# Side-chain preferences of a minibinder against a thiol methyltransferase 1-like protein

The target was a thiol methyltransferase 1-like protein from Zetaproteobacteria, or possibly one domain of it: MTVWEERYQRGETGWDRGGVSPALTQLVDHLHLEARVLIPGCGRGHEVIELARLGFRVTAIDIAPSAIAHLSQQLEQEDLDAELVNGDLFAYAPDHCFDAVYEQTCLCAIEPEQRADYEQRLHGWLKPEGVLYALFMQTGIRGGPPFHCDLLMMRELFDASRWQWPEETGAVLVPHKNGRFELGHMLRRTGR

The starting design was a 64-residue minibinder: MTKEEQYEKVDKNYFKFLKMLIKMVESGEVNPAEGLEILRAAIAYFAQLIEEIENGEYDGIDYF

Folding the sequences together gives this model.
């Protein structure tokens, strides 16, 4: 049982926003009908439900069985479909690529030493020219989780040889608890 | 929580946000134009929180 599953079972879900992130609309506006969307570290899966309601082909992965069970129950209650994977995202090996990945609160939850491996996986999960919608957590402090996502370090991690960052300033501000916030960026997988 | 306590909480979080944003602009993490856009969005959000406090609608959940 992981630390995250133990917290979930005890109701210690301080990372859960209680609703759909206001940034999701920006991603949806760029997607074609029935696009394949991956949500790693989905938690209670508010965005999974919303994307499924809109007709997208959603895959959600989380290591916590309780999070997946909760999401499964919600999907059933609304007669919605999504692929649910209970597992370690670092072992996830899909047989298809995705049009988009919606990354929120997962990057800041893993150890910084795992970020390079996570970037490799995000890149490999996407189709060529697929998009990563990344919400970079700004805590302003050392330590974590959540770990601060320094934007200069994020530009080094999501390197310009593999990712195209937006040409214009226009990061979406998403408020978060305790004076934290997320900055949303839509990165396009470039090259091969 | 009293209205005064609600105002103090929102004000504290707004100040914390400003300090982080200024540091990000000074370090080059965010260029000045992006910083202005982020600030504009934040002012709108905090103004909404103040209206909620004034109207008795603030639920005590502050996502900043």

The site centered on target strands bearing L173, P175, F181 and L183, with target L151 and L152 on a nearby helix. The binder met this surface with F17, M20 and M24 from helix 1 and I38, A41 and Y45 from helix 2. Its connecting loop contributed E29, and its tail Y63 and F64.

No binder described here was made or tested; all structures and binding effects were computed. Each variant was built from, and compared with, the best design so far.

## The binder's loops and helical face

V30E+F64Y was predicted to be damaging and was not kept. Binder V30 had only grazed target L151, while binder F64 had rested on target L173 and P175 and shared a backbone hydrogen bond with target G179. The variant could not be placed reliably, so no new contacts were available to explain the loss or assign it to either edit.

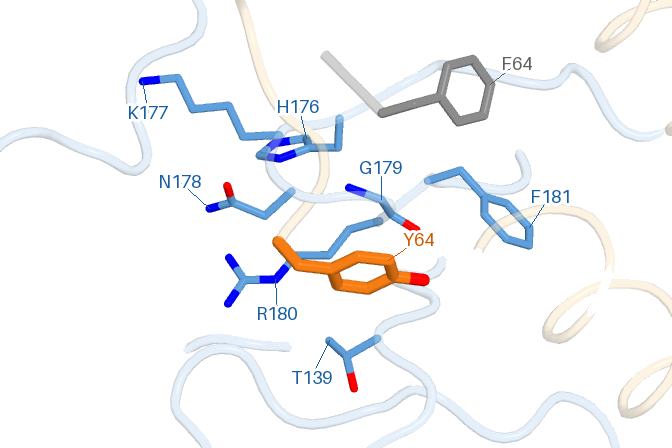
F64Y near target H176, G179 and F181, with the variant laid onto the earlier pose, the old side chain in gray, the new one in orange and target residues in blue. Dashes in these pictures mark polar contacts in a single prediction; only those that persist from model to model count as bonds in the text.

A41Q was expected to enhance affinity greatly, and it was carried forward. Alanine had simply packed against target L173. Glutamine kept that contact and added hydrogen bonds to the backbone of target A171 and L173, although binder E37 lost its bonds to target T169 and G170. A side-chain amide can both donate and accept hydrogen bonds, which probably made it a good partner for the exposed backbone of this strand.

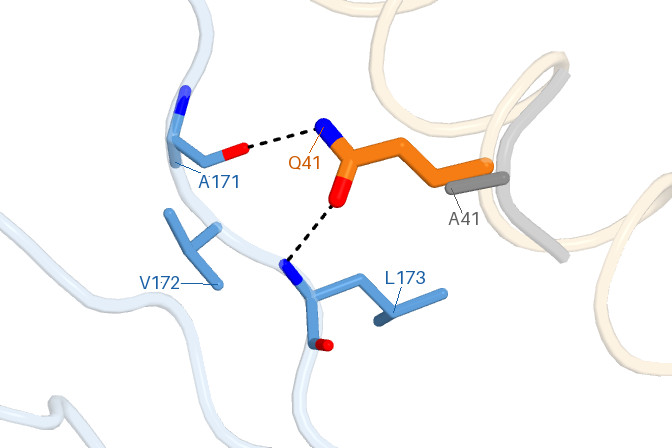
A41Q beside target A171, V172 and L173.

N13G+Y45I was predicted to be advantageous, and both edits joined A41Q in the best design so far. Binder N13 had made marginal contact with target G179, and glycine made no lasting contact. Where tyrosine had lain against target P175, isoleucine engaged target W15, L173 and P175. Binder Q48 and Y63 also reached target W15, and binder K16 gained a hydrogen bond to the target G179 backbone. The compact isoleucine may have seated helix 2 better, but neither edit was examined alone.

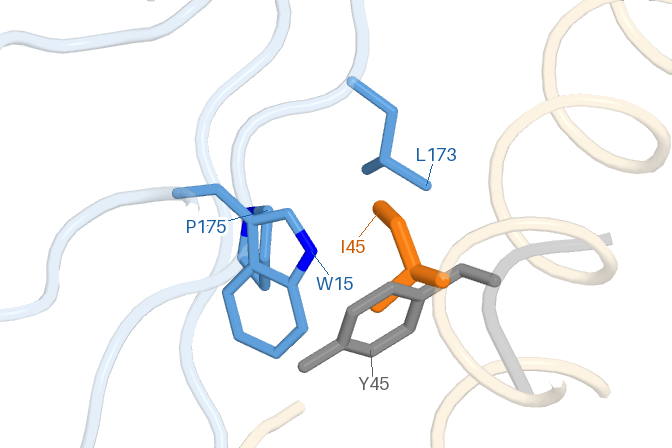
Y45I with target W15, L173 and P175.

S27L was predicted to be tolerated, with essentially no change, and was not adopted. Serine and leucine alike only brushed target L152, so the added hydrophobic surface apparently found little to cover. A backbone hydrogen bond between binder F64 and target G179 appeared without evident benefit.

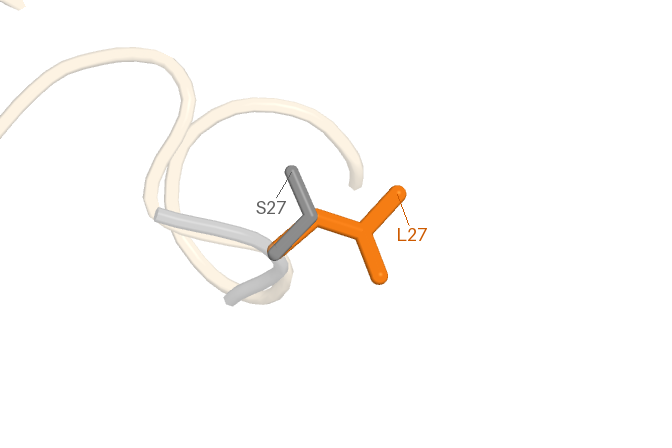
S27L on the binder, with no target residue close enough to be drawn.

Q41F+E52Q was predicted to destabilize the complex severely. Phenylalanine lay against target V172 and L173, but its ring could not replace the glutamine's hydrogen bonds to the backbone. Neutralizing binder E52 removed a salt bridge with target R17, which also lost its pairing with binder D59. Either loss of polar contacts could have contributed, and the variant was dropped.

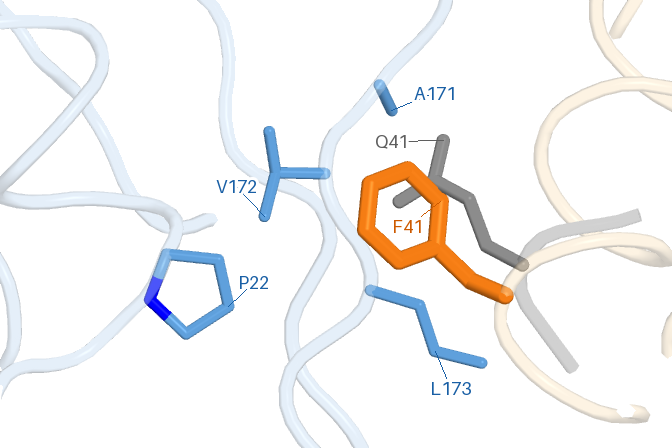
Q41F among target P22, A171, V172 and L173.

A42G+E52K was predicted to be harmless but no improvement, so the best design so far stood. Binder position 42 stayed at the fringe of target L173. Reversing the charge at binder position 52 traded the salt bridge with target R17 for one with target D16, and the lysine also leaned on target W15. With opposite charges side by side, this target loop seemed able to accommodate a partner of either sign.

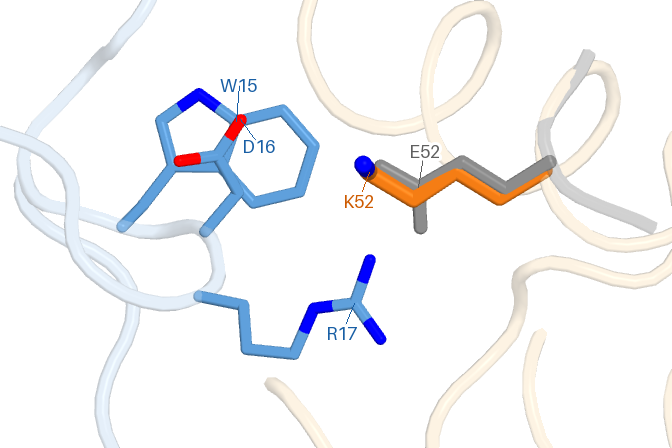
E52K next to target W15, D16 and R17.

## Helix 2 and the C-terminus

A33E+F64V was expected to reduce affinity sharply and was set aside. Binder A33 had made little contact with target E168 and T169; glutamate packed against T169 but brought a like charge close to E168. Binder F64 had covered target L173, P175 and F181 and bonded through its backbone to target H176, whereas valine held no stable contact. The binder shifted on the target. Both charge repulsion and lost aromatic packing were plausible causes.

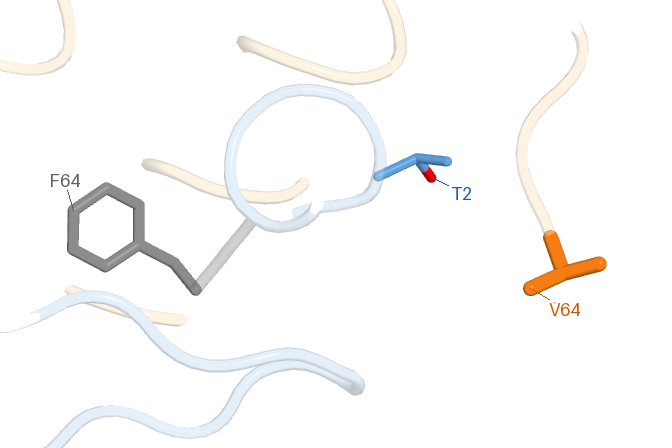
F64V and target T2, with the old binder laid onto the new pose.

On its own, Q41I was predicted to be very harmful, and glutamine was retained. Isoleucine still touched target L173, but its side chain could not hydrogen-bond to the backbone of target A171 and L173. Binder K16 also lost its bond to target G179. The result suggested that the value of binder Q41 lay in its polar tip more than in its packing.

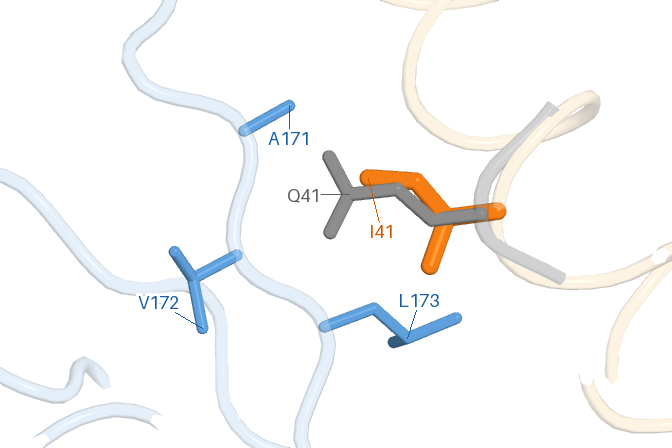
Q41I beside target A171, V172 and L173.

E34R+I38S was predicted to be highly damaging and was discarded. Binder position 34 was peripheral with either side chain, but binder I38 had sat against target A171 and L183. The binder adopted a different pose, in which serine touched target L173 and hydrogen-bonded to its backbone. Removing a hydrophobic support may have unseated helix 2, although the charge reversal could not be excluded as a cause.

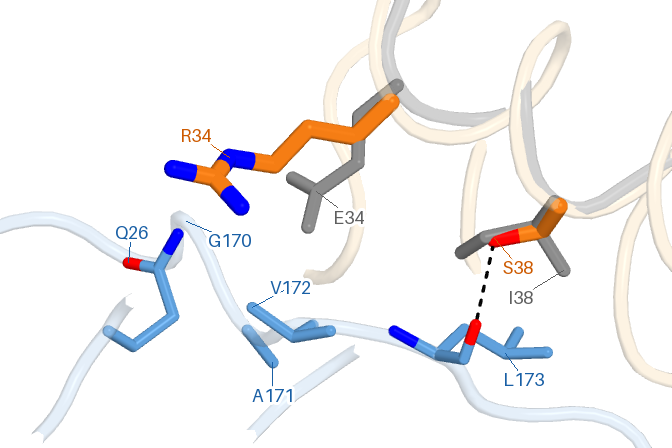
E34R+I38S with target Q26 and G170 through L173, the old binder laid onto the new pose.

## Helix 1 and the surface around target L173

A large drop in affinity was expected for M24E, which was not kept. Methionine had packed against target L151, while glutamate found no lasting partner. The pose moved, separating binder E29 from target L151 and binder I45 from target W15. A carboxylate is costly to bury against leucine, which probably explained why this position tolerated it so poorly.

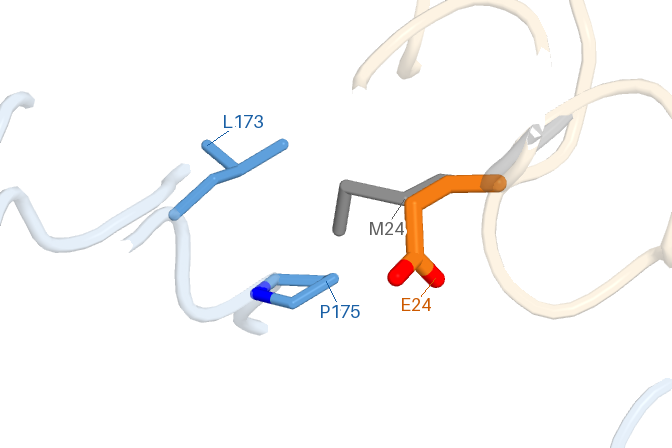
M24E with target L173 and P175, the old binder laid onto the new pose.

F17W was predicted to destabilize the complex, so phenylalanine stayed. Tryptophan preserved the packing against target L173 and F181, reached target P175 and hydrogen-bonded to the target G179 backbone. However, binder K16 lost its own bond to G179, and binder Q48 and I61 lost contact with target W15 and K177, respectively. The larger ring may have made its local gains at the expense of the wider fit.

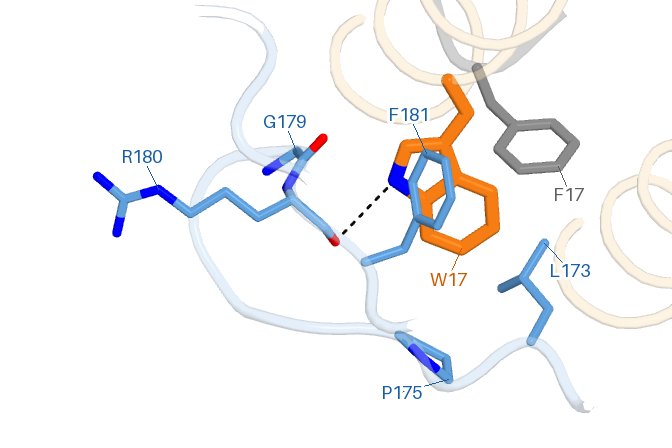
F17W among target L173, P175, G179 and F181.

Q41F+Y63D was predicted to be strongly harmful and was rejected. Phenylalanine again packed against target V172 and L173 without the glutamine's hydrogen bonds. Binder Y63 had rested on target W15 and R17, whereas the short aspartate only skimmed target P175 and H176. The outcome was consistent with a need for glutamine at position 41, but the missing tyrosine ring may also have mattered.

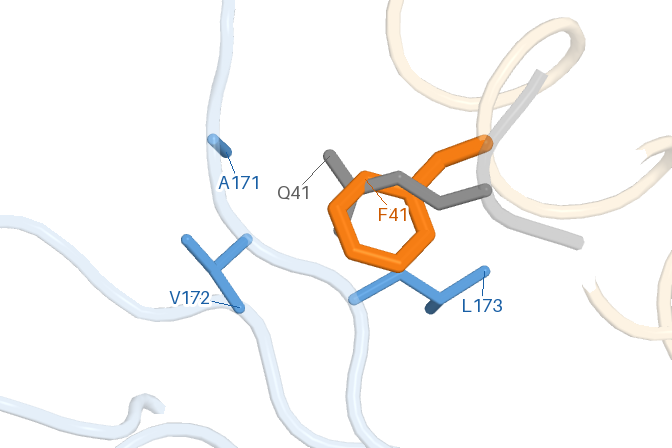
Q41F against target A171, V172 and L173.

Q41V was expected to reduce affinity substantially and was not carried forward. Valine maintained contact with target L173, and the hydrogen bonds to the target backbone disappeared with no contact changes elsewhere. This gave particularly direct support to the inference that a nonpolar side chain could not stand in for the amide.

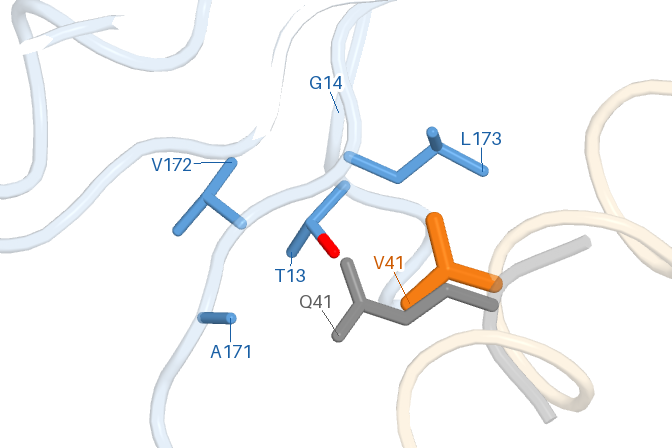
Q41V with target T13, G14, A171, V172 and L173.

## The connecting loop and the tail

Marked destabilization of the complex was predicted for E29L+N31Y, and neither edit was kept. Despite lying near the like charge of target D150, binder E29 had packed against target D150, L151 and L152 and hydrogen-bonded to the L151 backbone. Leucine retained only the L152 contact. Binder N31 had been in faint contact with target E168, and tyrosine found no stable partner. The loop may have lost its anchor, though the paired edits left the cause uncertain.

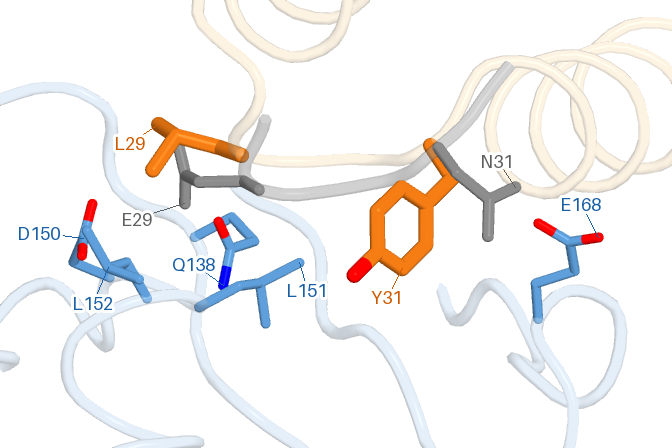
E29L+N31Y near target D150, L151, L152 and E168.

G28W was predicted to be severely damaging, and glycine remained. Binder G28 had scarcely reached target L152, and the variant yielded no trustworthy placement, so contacts did not explain the result. Glycine permits backbone angles that other residues disfavor, and a bulky replacement may have distorted the turn between the helices.

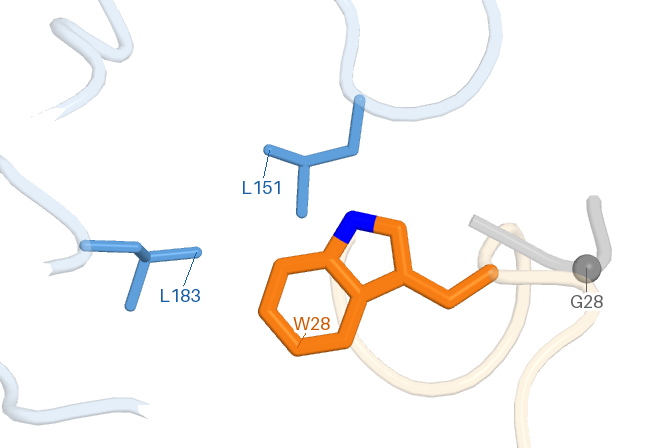
G28W with target L151 and L183, the variant laid onto the earlier pose.

The single edit E29I was predicted to be very harmful and was left out. Isoleucine packed against target L151 and L152 and removed the like-charge pairing with target D150, but it gave up the hydrogen bond to the L151 backbone. That bond, perhaps with the packing against D150, appeared to be worth more than relief from repulsion.

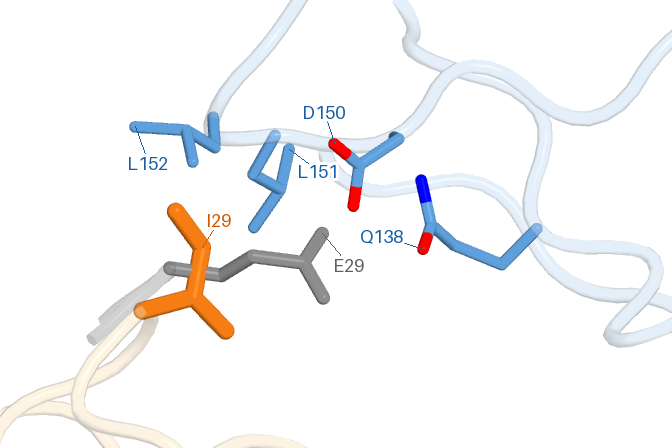
E29I beside target Q138, D150, L151 and L152.

N31S+F64W was predicted to stabilize the complex, and both edits were adopted. Serine turned the asparagine's faint contact with target E168 into packing and a hydrogen bond. Tryptophan left the phenylalanine's site on target L173, P175 and F181 for a pocket formed by target W4, G14, W15, C108, A109, P145 and P146, with its backbone bonding to target G14 and H176. Binder M24, I38 and F46 gained contacts with target F181, L173 and P175, respectively, while binder I45 and Q48 released target W15. Burial of the large indole and the new loop hydrogen bond could each have helped; no variant separated them.

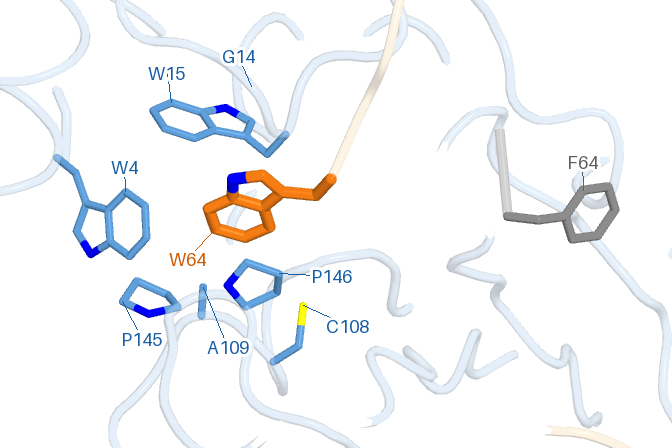
F64W among target W4, W15, C108, A109, P145 and P146, with the old binder laid onto the new pose.

## The interface as a whole

The best design overall carried N13G+N31S+A41Q+Y45I+F64W. Its interface was modelled with confidence, and its expected affinity was far above that of the start.

Its sequence was: MTKEEQYEKVDKGYFKFLKMLIKMVESGEVSPAEGLEILRQAIAIFAQLIEEIENGEYDGIDYW

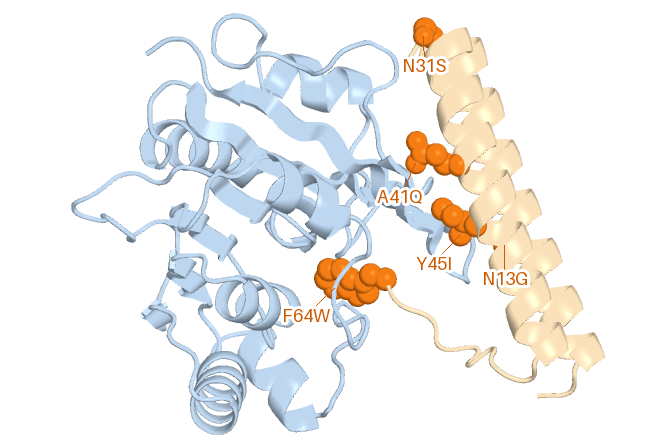
The final complex, with the target in pale blue, the binder in pale orange and side chains that differ from the start as orange spheres.

Against this target, the predictions favored hydrophobic packing secured by hydrogen bonds to the target backbone. The clearest preferences were glutamine at binder position 41, bonded to target A171 and L173, and glutamate at binder position 29, bonded to target L151. Around them, binder F17, M20, M24, I38 and I45 covered the nonpolar surface. Paired edits gave less direct support for a compact aliphatic residue at binder position 45, a small hydrogen-bond donor at 31 and tryptophan at 64. Binder positions 27, 42 and 52 appeared more permissive.

The predictions disfavored nonpolar replacements at binder positions 29 and 41, a negative charge at 24, and tryptophan at 17 or in place of glycine at 28. On the weaker evidence of combined edits, they also argued against an acidic residue at binder position 33 and against shrinking the side chains at 38, 63 and 64.